The target is a bacterial IrrE N-terminal-like domain-containing protein.

Target sequence: MLVTYFNSNKAERSLIDKALVFAKEQLLPKVRKLEIDVIMKNNMKSDGFVDVDIDDNRYFTLRIKKSQDTDDLITTIFHEFTHIMQSVKGQDIFAPSDVDYLERDYEIEAFTMQEKLLLDFKAQSDIIIV

Starting minibinder sequence: QNNNSSDFEENMIEIVLYLRKISNEIDKENPGNPEIESDLKKLRKKMRQLKKAIGKKKSKKEIIKELKEVFSMLMNILKKVAEEKQ

Structure prediction before any mutation:
Amino acid sequence: MLVTYFNSNKAERSLIDKALVFAKEQLLPKVRKLEIDVIMKNNMKSDGFVDVDIDDNRYFTLRIKKSQDTDDLITTIFHEFTHIMQSVKGQDIFAPSDVDYLERDYEIEAFTMQEKLLLDFKAQSDIIIV
Amino acid sequence: QNNNSSDFEENMIEIVLYLRKISNEIDKENPGNPEIESDLKKLRKKMRQLKKAIGKKKSKKEIIKELKEVFSMLMNILKKVAEEKQ
Repeated sequence: MLVTYFNSNKAERSLIDKALVFAKEQLLPKVRKLEIDVIMKNNMKSDGFVDVDIDDNRYFTLRIKKSQDTDDLITTIFHEFTHIMQSVKGQDIFAPSDVDYLERDYEIEAFTMQEKLLLDFKAQSDIIIV
Repeated sequence: QNNNSSDFEENMIEIVLYLRKISNEIDKENPGNPEIESDLKKLRKKMRQLKKAIGKKKSKKEIIKELKEVFSMLMNILKKVAEEKQ
């Protein structure tokens, strides 16, 4: 997994990198080539947004709102990575959709997964400290 | 690291995101035109190279040169779109 960071500081890069590595191991362990551009932004309506490259379905742009606390930032990363997983598995979640129930189901999965991954990530971090 | 470098990177990545939005609108408005589709693909490849140059912290001169190439490609595409109605 190759990650390139834009508009980020060292603390943000360190934390986001750990979260991305964990999410990749949990959700896409067998995917060998994955490229993510992480763009930190001040002016966003949402805490995060992800899209896939038109020409390379293993290349994603992940936009993250600045000024989130640690738990919120990690939660945002896990939410958006669930959308990366959905896209890799062939779900066309980034195209305009006239079908509201499909969009709702994708978001329900992402909200469910972010909570599971946050708990698991924190539990793993406690074990490593020892 | 100075304020000009941080502001420069932020501005350049915002420009790249905006150019990608424009590229997507041209694609949406010109379906089934193989010349436009081919040119847009070349443009997107060049925009990805520009993104990598920004992320690798290449010099301002090199990044501006690549941005000028992207703009030149975009302007040529817009000219072709205008001419297709002739």

All structures and outcomes described here are model predictions, and none comes from an experiment.

As a result of Ile13Val/Tyr18Asp, predicted affinity toward the target rises. On the binder's first helix, Val13 lies against target Phe6 and Ile39, as the larger isoleucine did, while binder Leu17 loses contact with Ile39. Position 18 has no stable contact as either residue. The contacts do not explain the gain, and neither substitution can be credited alone. This mutant becomes the incumbent.

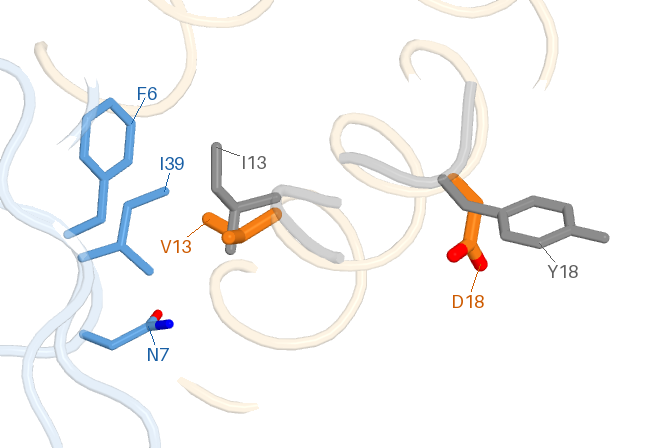
Ile13Val/Tyr18Asp is shown with target Phe6, Asn7 and Ile39, with old side chains in gray, new ones in orange and target residues in blue. Each close-up shows one of several predicted models, with close polar atoms joined by dashes; the text follows the consensus of the predictions, so the two can differ.

In the computational screen, Lys52Arg is predicted to leave binding essentially unchanged. Lys52, on the binder's second helix, forms salt bridges with target Glu35 and Asp37, and arginine keeps only the one to Glu35. The pairing with Asp37 therefore appears dispensable. The incumbent stays.

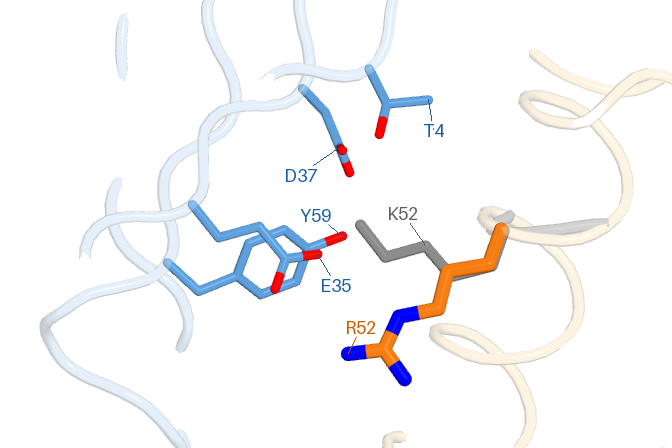
Lys52Arg is shown with target Thr4, Glu35, Asp37 and Tyr59.

The Glu10Asn mutant, modelled in complex with the target, appears to be a weaker binder. Glu10, on the first helix, rests against Asn7 in a target loop. Asparagine keeps that contact and adds hydrogen bonds to Asn7, one involving the backbone, while binder Lys52 loses its bridge to target Asp37. The new bonds bring no predicted benefit, possibly because glutamate's charge or length matters more. The substitution is dropped.

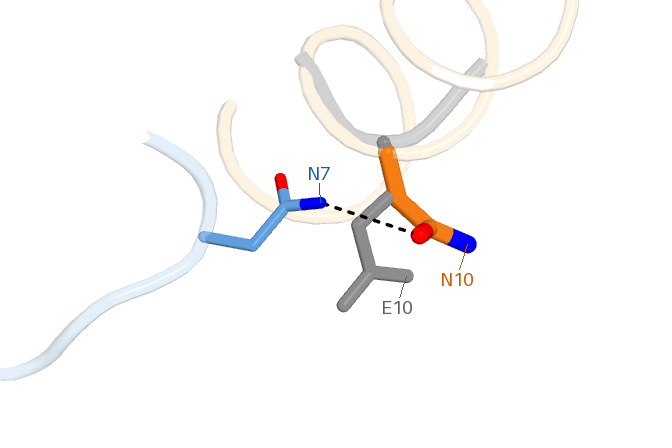
Glu10Asn is shown beside target Asn7.

If Arg48Tyr is engineered into the incumbent, the target is expected to find it an equally tight partner. Arg48, on the second helix, bridges to target Glu35 and Asp56 and lies against Tyr59. Tyrosine gives up both salt bridges but hydrogen-bonds to Glu35 and contacts both Glu35 and Tyr59. Its ring and hydroxyl may compensate for the missing charge, as may a new hydrogen bond from binder Lys52 to target Thr4. Arg48 is retained.

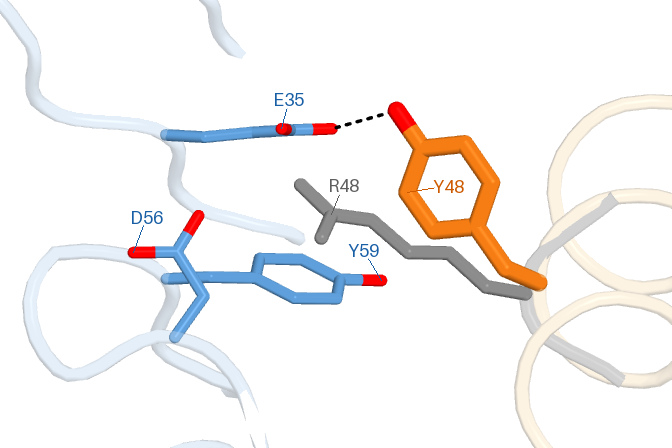
Arg48Tyr is shown with target Glu35, Asp56 and Tyr59.

Against the incumbent, the predicted binding of Glu9Asn/Gly55Ala is judged worse. On the first helix, Glu9 hydrogen-bonds to the backbone of target Asn7, which the shorter asparagine only grazes. On the second, Ala55 adds a methyl group against target Phe6, where glycine made little contact. Binder Arg48 also loses its bridge to target Asp56, although binder Glu10 gains one to target Lys66. The lost hydrogen bond or crowding near Phe6 could be responsible, and neither substitution is kept.

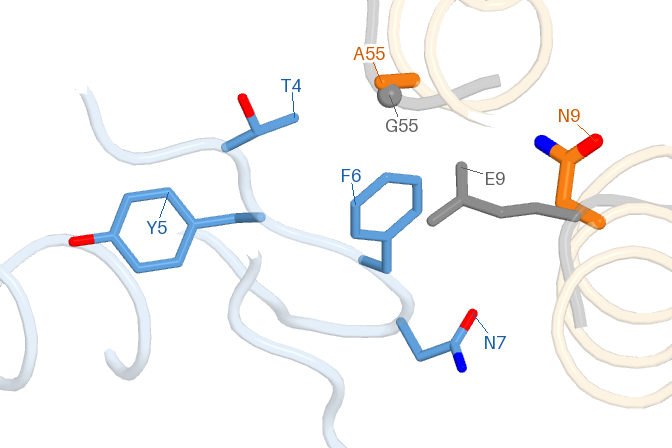
Glu9Asn/Gly55Ala is shown with target Thr4, Tyr5, Phe6 and Asn7.

If Arg20Trp is made, the binder is predicted to bind far less well. Arg20, on the first helix, forms a salt bridge with target Asp51 despite lying near the like-charged target Arg63. Tryptophan merely brushes target Asp53, and binder Arg48 exchanges its bridge to target Glu35 for one to Asp53. A rigid, bulky ring seems a poor replacement for a flexible hydrogen-bond donor on this polar surface. Arg20 remains.

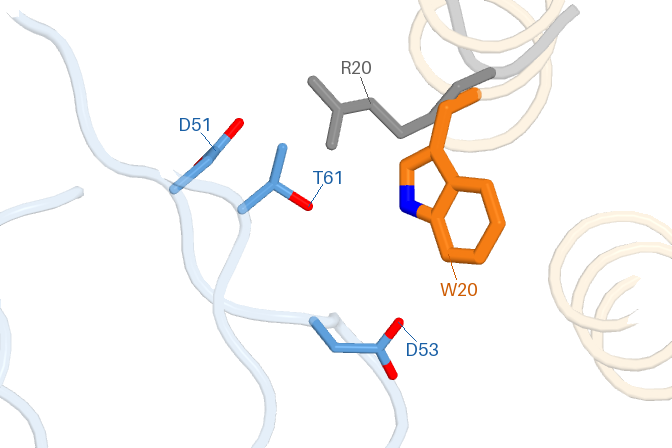
Arg20Trp is shown with target Asp51, Asp53 and Thr61.

With Glu10Thr/Lys51His, much of the predicted affinity is lost. Thr10 scarcely reaches target Asn7. On the second helix, Lys51 contacts target Phe6, bridges to Asp37 and hydrogen-bonds to Thr61. Histidine keeps Phe6 and adds Ile39, but has a hydrogen bond to Asp37 in place of the salt bridge and none to Thr61. Binder Arg20 also parts from target Asp51. The cost cannot be divided between the substitutions, although Glu10Asn already suggests that position 10 is sensitive. Both are discarded.

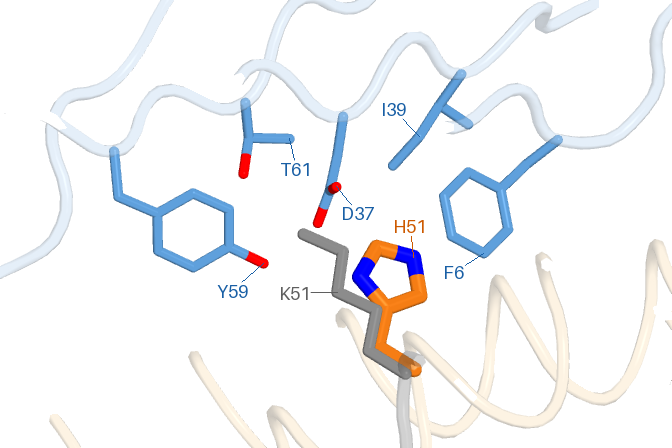
Lys51His is shown with target Phe6, Asp37, Ile39, Tyr59 and Thr61.

The screen predicts that Glu10His/Ile54Asp greatly weakens binding. In the incumbent, Glu10 contacts target Asn7, and Ile54 on the binder's second helix covers target Phe6. The mutant cannot be placed reliably on the target, so its contacts are unknown. A carboxylate against an aromatic ring is a plausible liability, but the change at position 10 may also contribute. The incumbent stands.

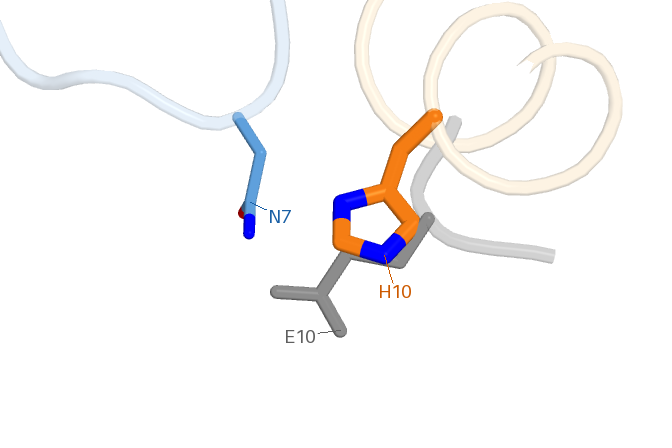
Glu10His is shown with target Asn7.

Modelled with the target, Lys41Met/Lys51Phe seems no different as a binder. Lys41, on the binder's second helix, rests against target Asp55, a contact that methionine largely gives up. Phe51 lies against target Phe6, Asp37 and Ile39 without lysine's polar bonds. Binder Leu17 regains target Ile39, while binder Arg20 loses target Asp51. Added nonpolar contact may offset the lost polar interactions, though the two substitutions could also mask each other. Neither is carried forward.

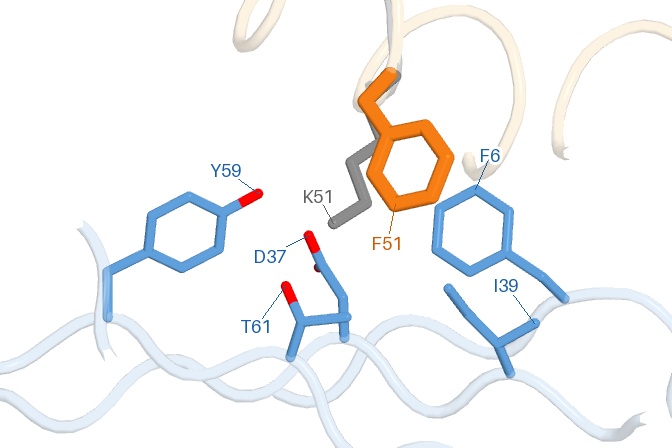
Lys51Phe is shown with target Phe6, Asp37, Ile39, Tyr59 and Thr61.

With Arg44His engineered into the binder, the target is expected to find it a much looser partner. Arg44, on the second helix, lies along target Ile54 and bridges to target Asp55, both in a loop. The mutant yields no dependable model of the complex. Histidine is shorter and mostly uncharged, so it probably cannot supply the reach and charge that this loop favors. Arg44 is kept.

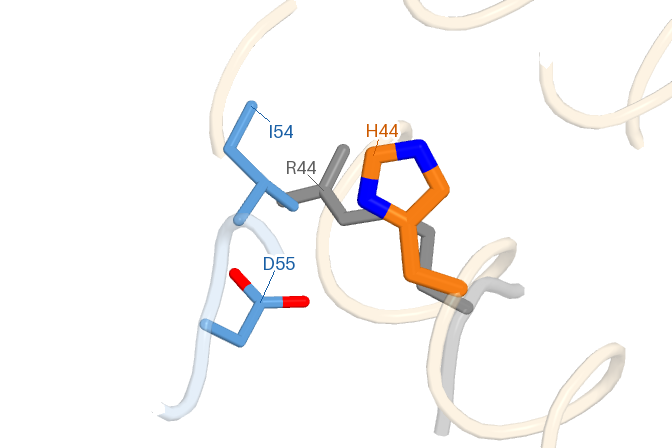
Arg44His is shown with target Ile54 and Asp55.

Compared with the incumbent, Lys52Tyr is judged equivalent in predicted binding. Tyrosine loses the bridges to target Glu35 and Asp37 and makes no lasting contact of its own, while binder Lys57 gains a hydrogen bond to the backbone of target Tyr5. Together with Lys52Arg, this suggests that the salt bridges at position 52 contribute little. The incumbent is unchanged.

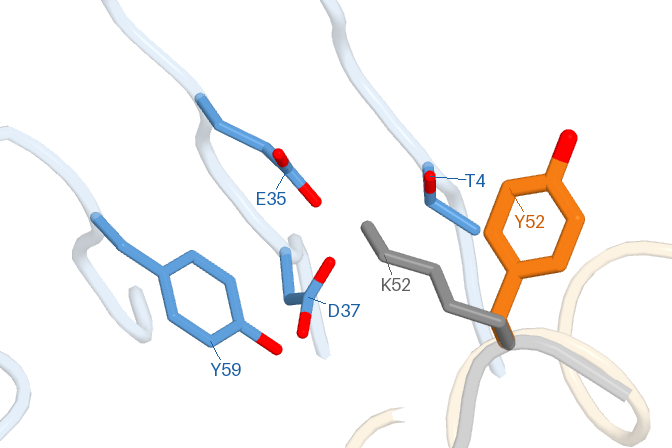
Lys52Tyr is shown with target Thr4, Glu35, Asp37 and Tyr59.

If Val13Ser is made, binding is expected to be far worse. Val13 sits against Phe6 and Ile39, a hydrophobic patch on the target's strands, and with serine no binding arrangement is predicted with confidence. A small hydroxyl side chain would leave this patch poorly covered and be costly to bury. Valine stays.

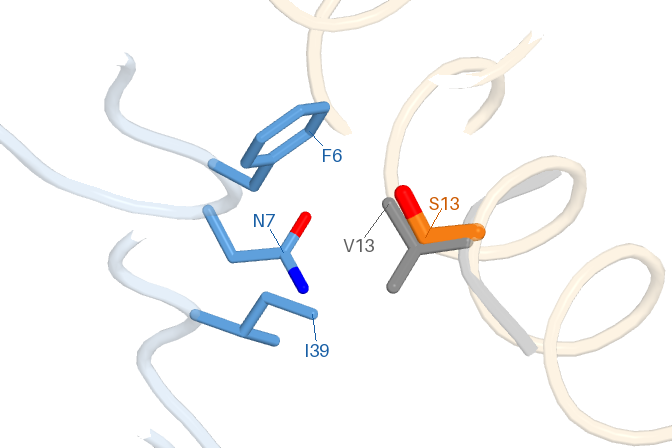
Val13Ser, laid onto the earlier design's pose, is shown with target Phe6, Asn7 and Ile39.

As a result of Ile54Lys, predicted affinity falls sharply. Binder Ile54 normally shields target Phe6, and the lysine mutant has no well-defined position on the target. This single substitution indicates that the site needs a nonpolar side chain, a reading consistent with the earlier mutant carrying aspartate here. It is not adopted.

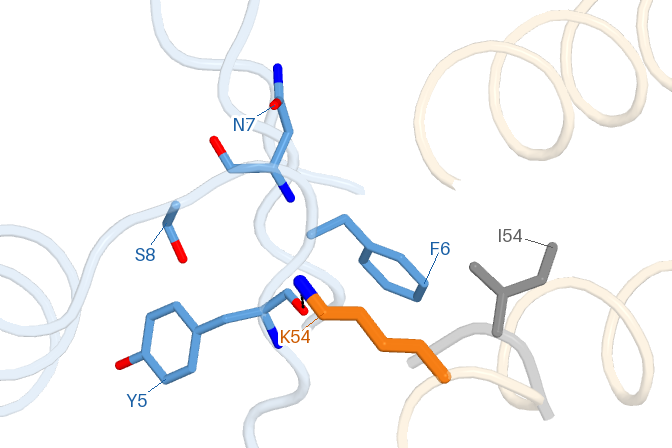
Ile54Lys is shown with target Tyr5, Phe6, Asn7 and Ser8.

In the screen, Val13Met is predicted to weaken binding severely. Methionine still contacts target Phe6 and Ile39, binder Leu17 regains Ile39, and binder Glu10 gains hydrogen bonds to target Asn42. However, binder Glu14 loses its salt bridge to target Lys41, and binder Arg48 loses those to target Glu35 and Asp56. The longer side chain may shift the helices on the target, which would mean that position 13 depends on shape as well as hydrophobicity. Val13 is again retained.

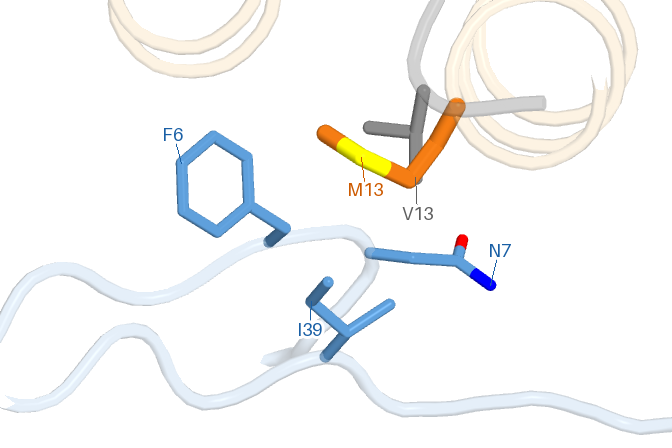
Val13Met is shown with target Phe6, Asn7 and Ile39.

The modelled Glu10Met/Glu14Gln mutant appears to be a much weaker binder. Met10 preserves the contact with target Asn7, and Gln14, also on the first helix, replaces the salt bridge to target Lys41 with a hydrogen bond. Both side chains still reach their partners but have lost their negative charge. That loss is a likely cause, although the share of each is unresolved. Both glutamates remain.

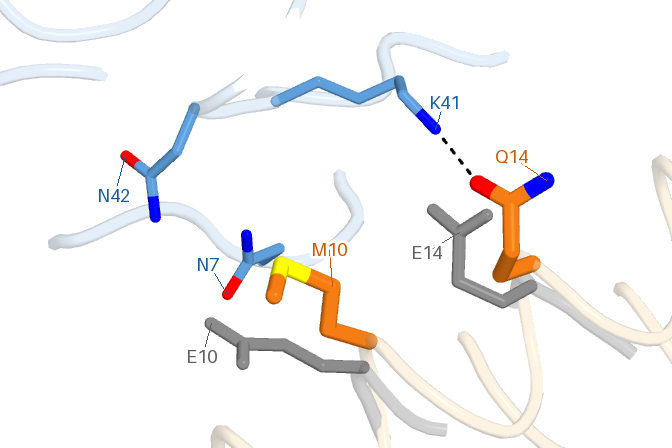
Glu10Met/Glu14Gln is shown with target Asn7, Lys41 and Asn42.

If Lys51Met is engineered into the incumbent, the target is predicted to find it a tighter partner. Methionine keeps the contact with target Phe6 and gives up those with Asp37 and Thr61. Binder Leu17 returns to target Ile39, and binder Glu10 gains a backbone hydrogen bond with target Asn7. Binder Arg20 moves away from target Asp51 and Arg63 and hydrogen-bonds to Tyr59, while binder Lys52 loses target Asp37.

A flexible, uncharged side chain may fit beside Phe6 without the cost of partly burying lysine's charge. The histidine and phenylalanine mutants brought no gain, but each carried a second substitution. Lys51Met is carried forward in the new incumbent.

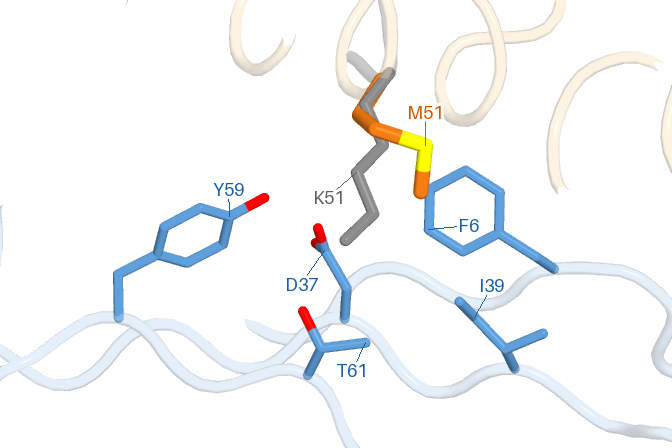
Lys51Met is shown with target Phe6, Asp37, Ile39, Tyr59 and Thr61.

Set against this incumbent, Glu10Asn/Arg20Lys is judged worse in predicted binding. Asn10 keeps the existing contacts with target Asn7 and adds a hydrogen bond. Arg20 hydrogen-bonds to target Tyr59 and Thr61, whereas lysine hardly meets either. Because Glu10Asn was unfavorable alone in the previous incumbent, the decline cannot be assigned to Lys20. The pair is set aside.

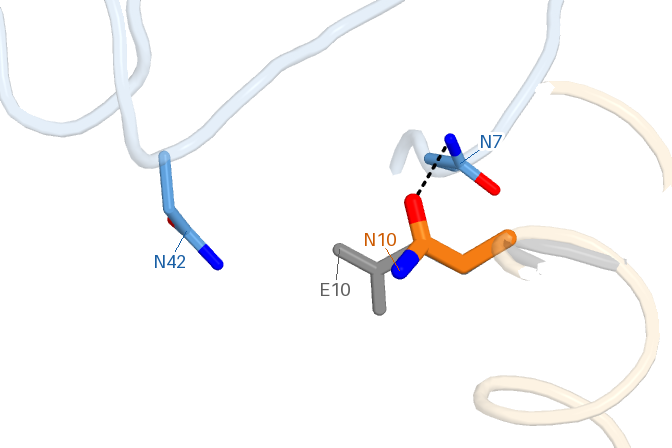
Glu10Asn is shown with target Asn7 and Asn42.

If Arg20Lys/Gly55Ala is made, the binder is expected to bind less well. Lys20 again lacks the hydrogen bonds to target Tyr59 and Thr61, and Ala55 again presses against target Phe6. Binder Glu10 loses its backbone hydrogen bond with target Asn7, and binder Lys41 leaves target Asp55. Lysine may lack the reach of arginine's guanidinium group, but both substitutions appear only in double mutants, so their separate effects remain uncertain. The incumbent is kept.

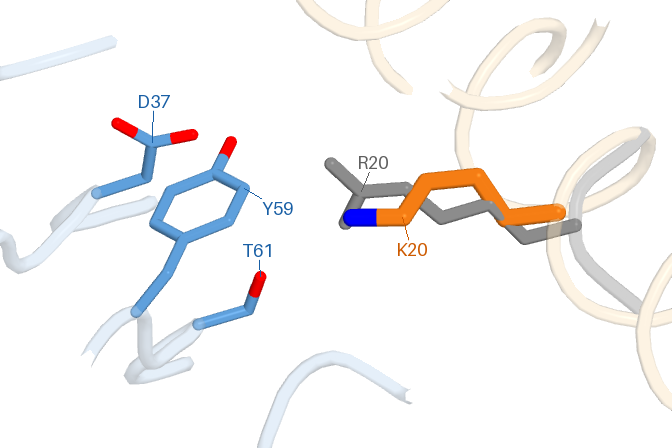
Arg20Lys is shown with target Asp37, Tyr59 and Thr61.

The best design overall is Ile13Val/Tyr18Asp/Lys51Met. It is predicted to bind far better than the starting design, and its interface is modelled with confidence.

Final sequence: QNNNSSDFEENMVEIVLDLRKISNEIDKENPGNPEIESDLKKLRKKMRQLMKAIGKKKSKKEIIKELKEVFSMLMNILKKVAEEKQ

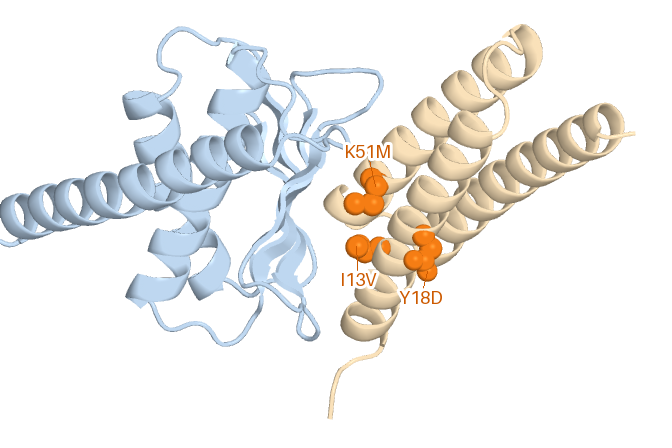
The final complex is shown with the target in pale blue, the binder in pale orange and the side chains of Ile13Val/Tyr18Asp/Lys51Met as orange spheres.

The predictions favor a binder that covers target Phe6 and Ile39 with well-fitted nonpolar side chains: a compact, branched valine at 13, leucine at 17, methionine at 51 and isoleucine at 54. Around this patch, they favor binder Arg44 against target Ile54 and Asp55, and binder Arg20 within reach of target Tyr59 and Thr61. Binder Glu10 is preferred beside target Asn7. With less certain support, so are binder Glu9 near Asn7, Glu14 opposite target Lys41 and Gly55 near target Phe6. Binder positions 48 and 52 are more permissive, and each accepts tyrosine.

The predictions disfavor serine or methionine at binder position 13, a charge at 54, histidine at 44, tryptophan at 20 and removal of the glutamate at 10. Extra hydrogen bonds or salt bridges do not by themselves signal a better design, and nonpolar fit around target Phe6 appears to matter more than pairing with target Asp37.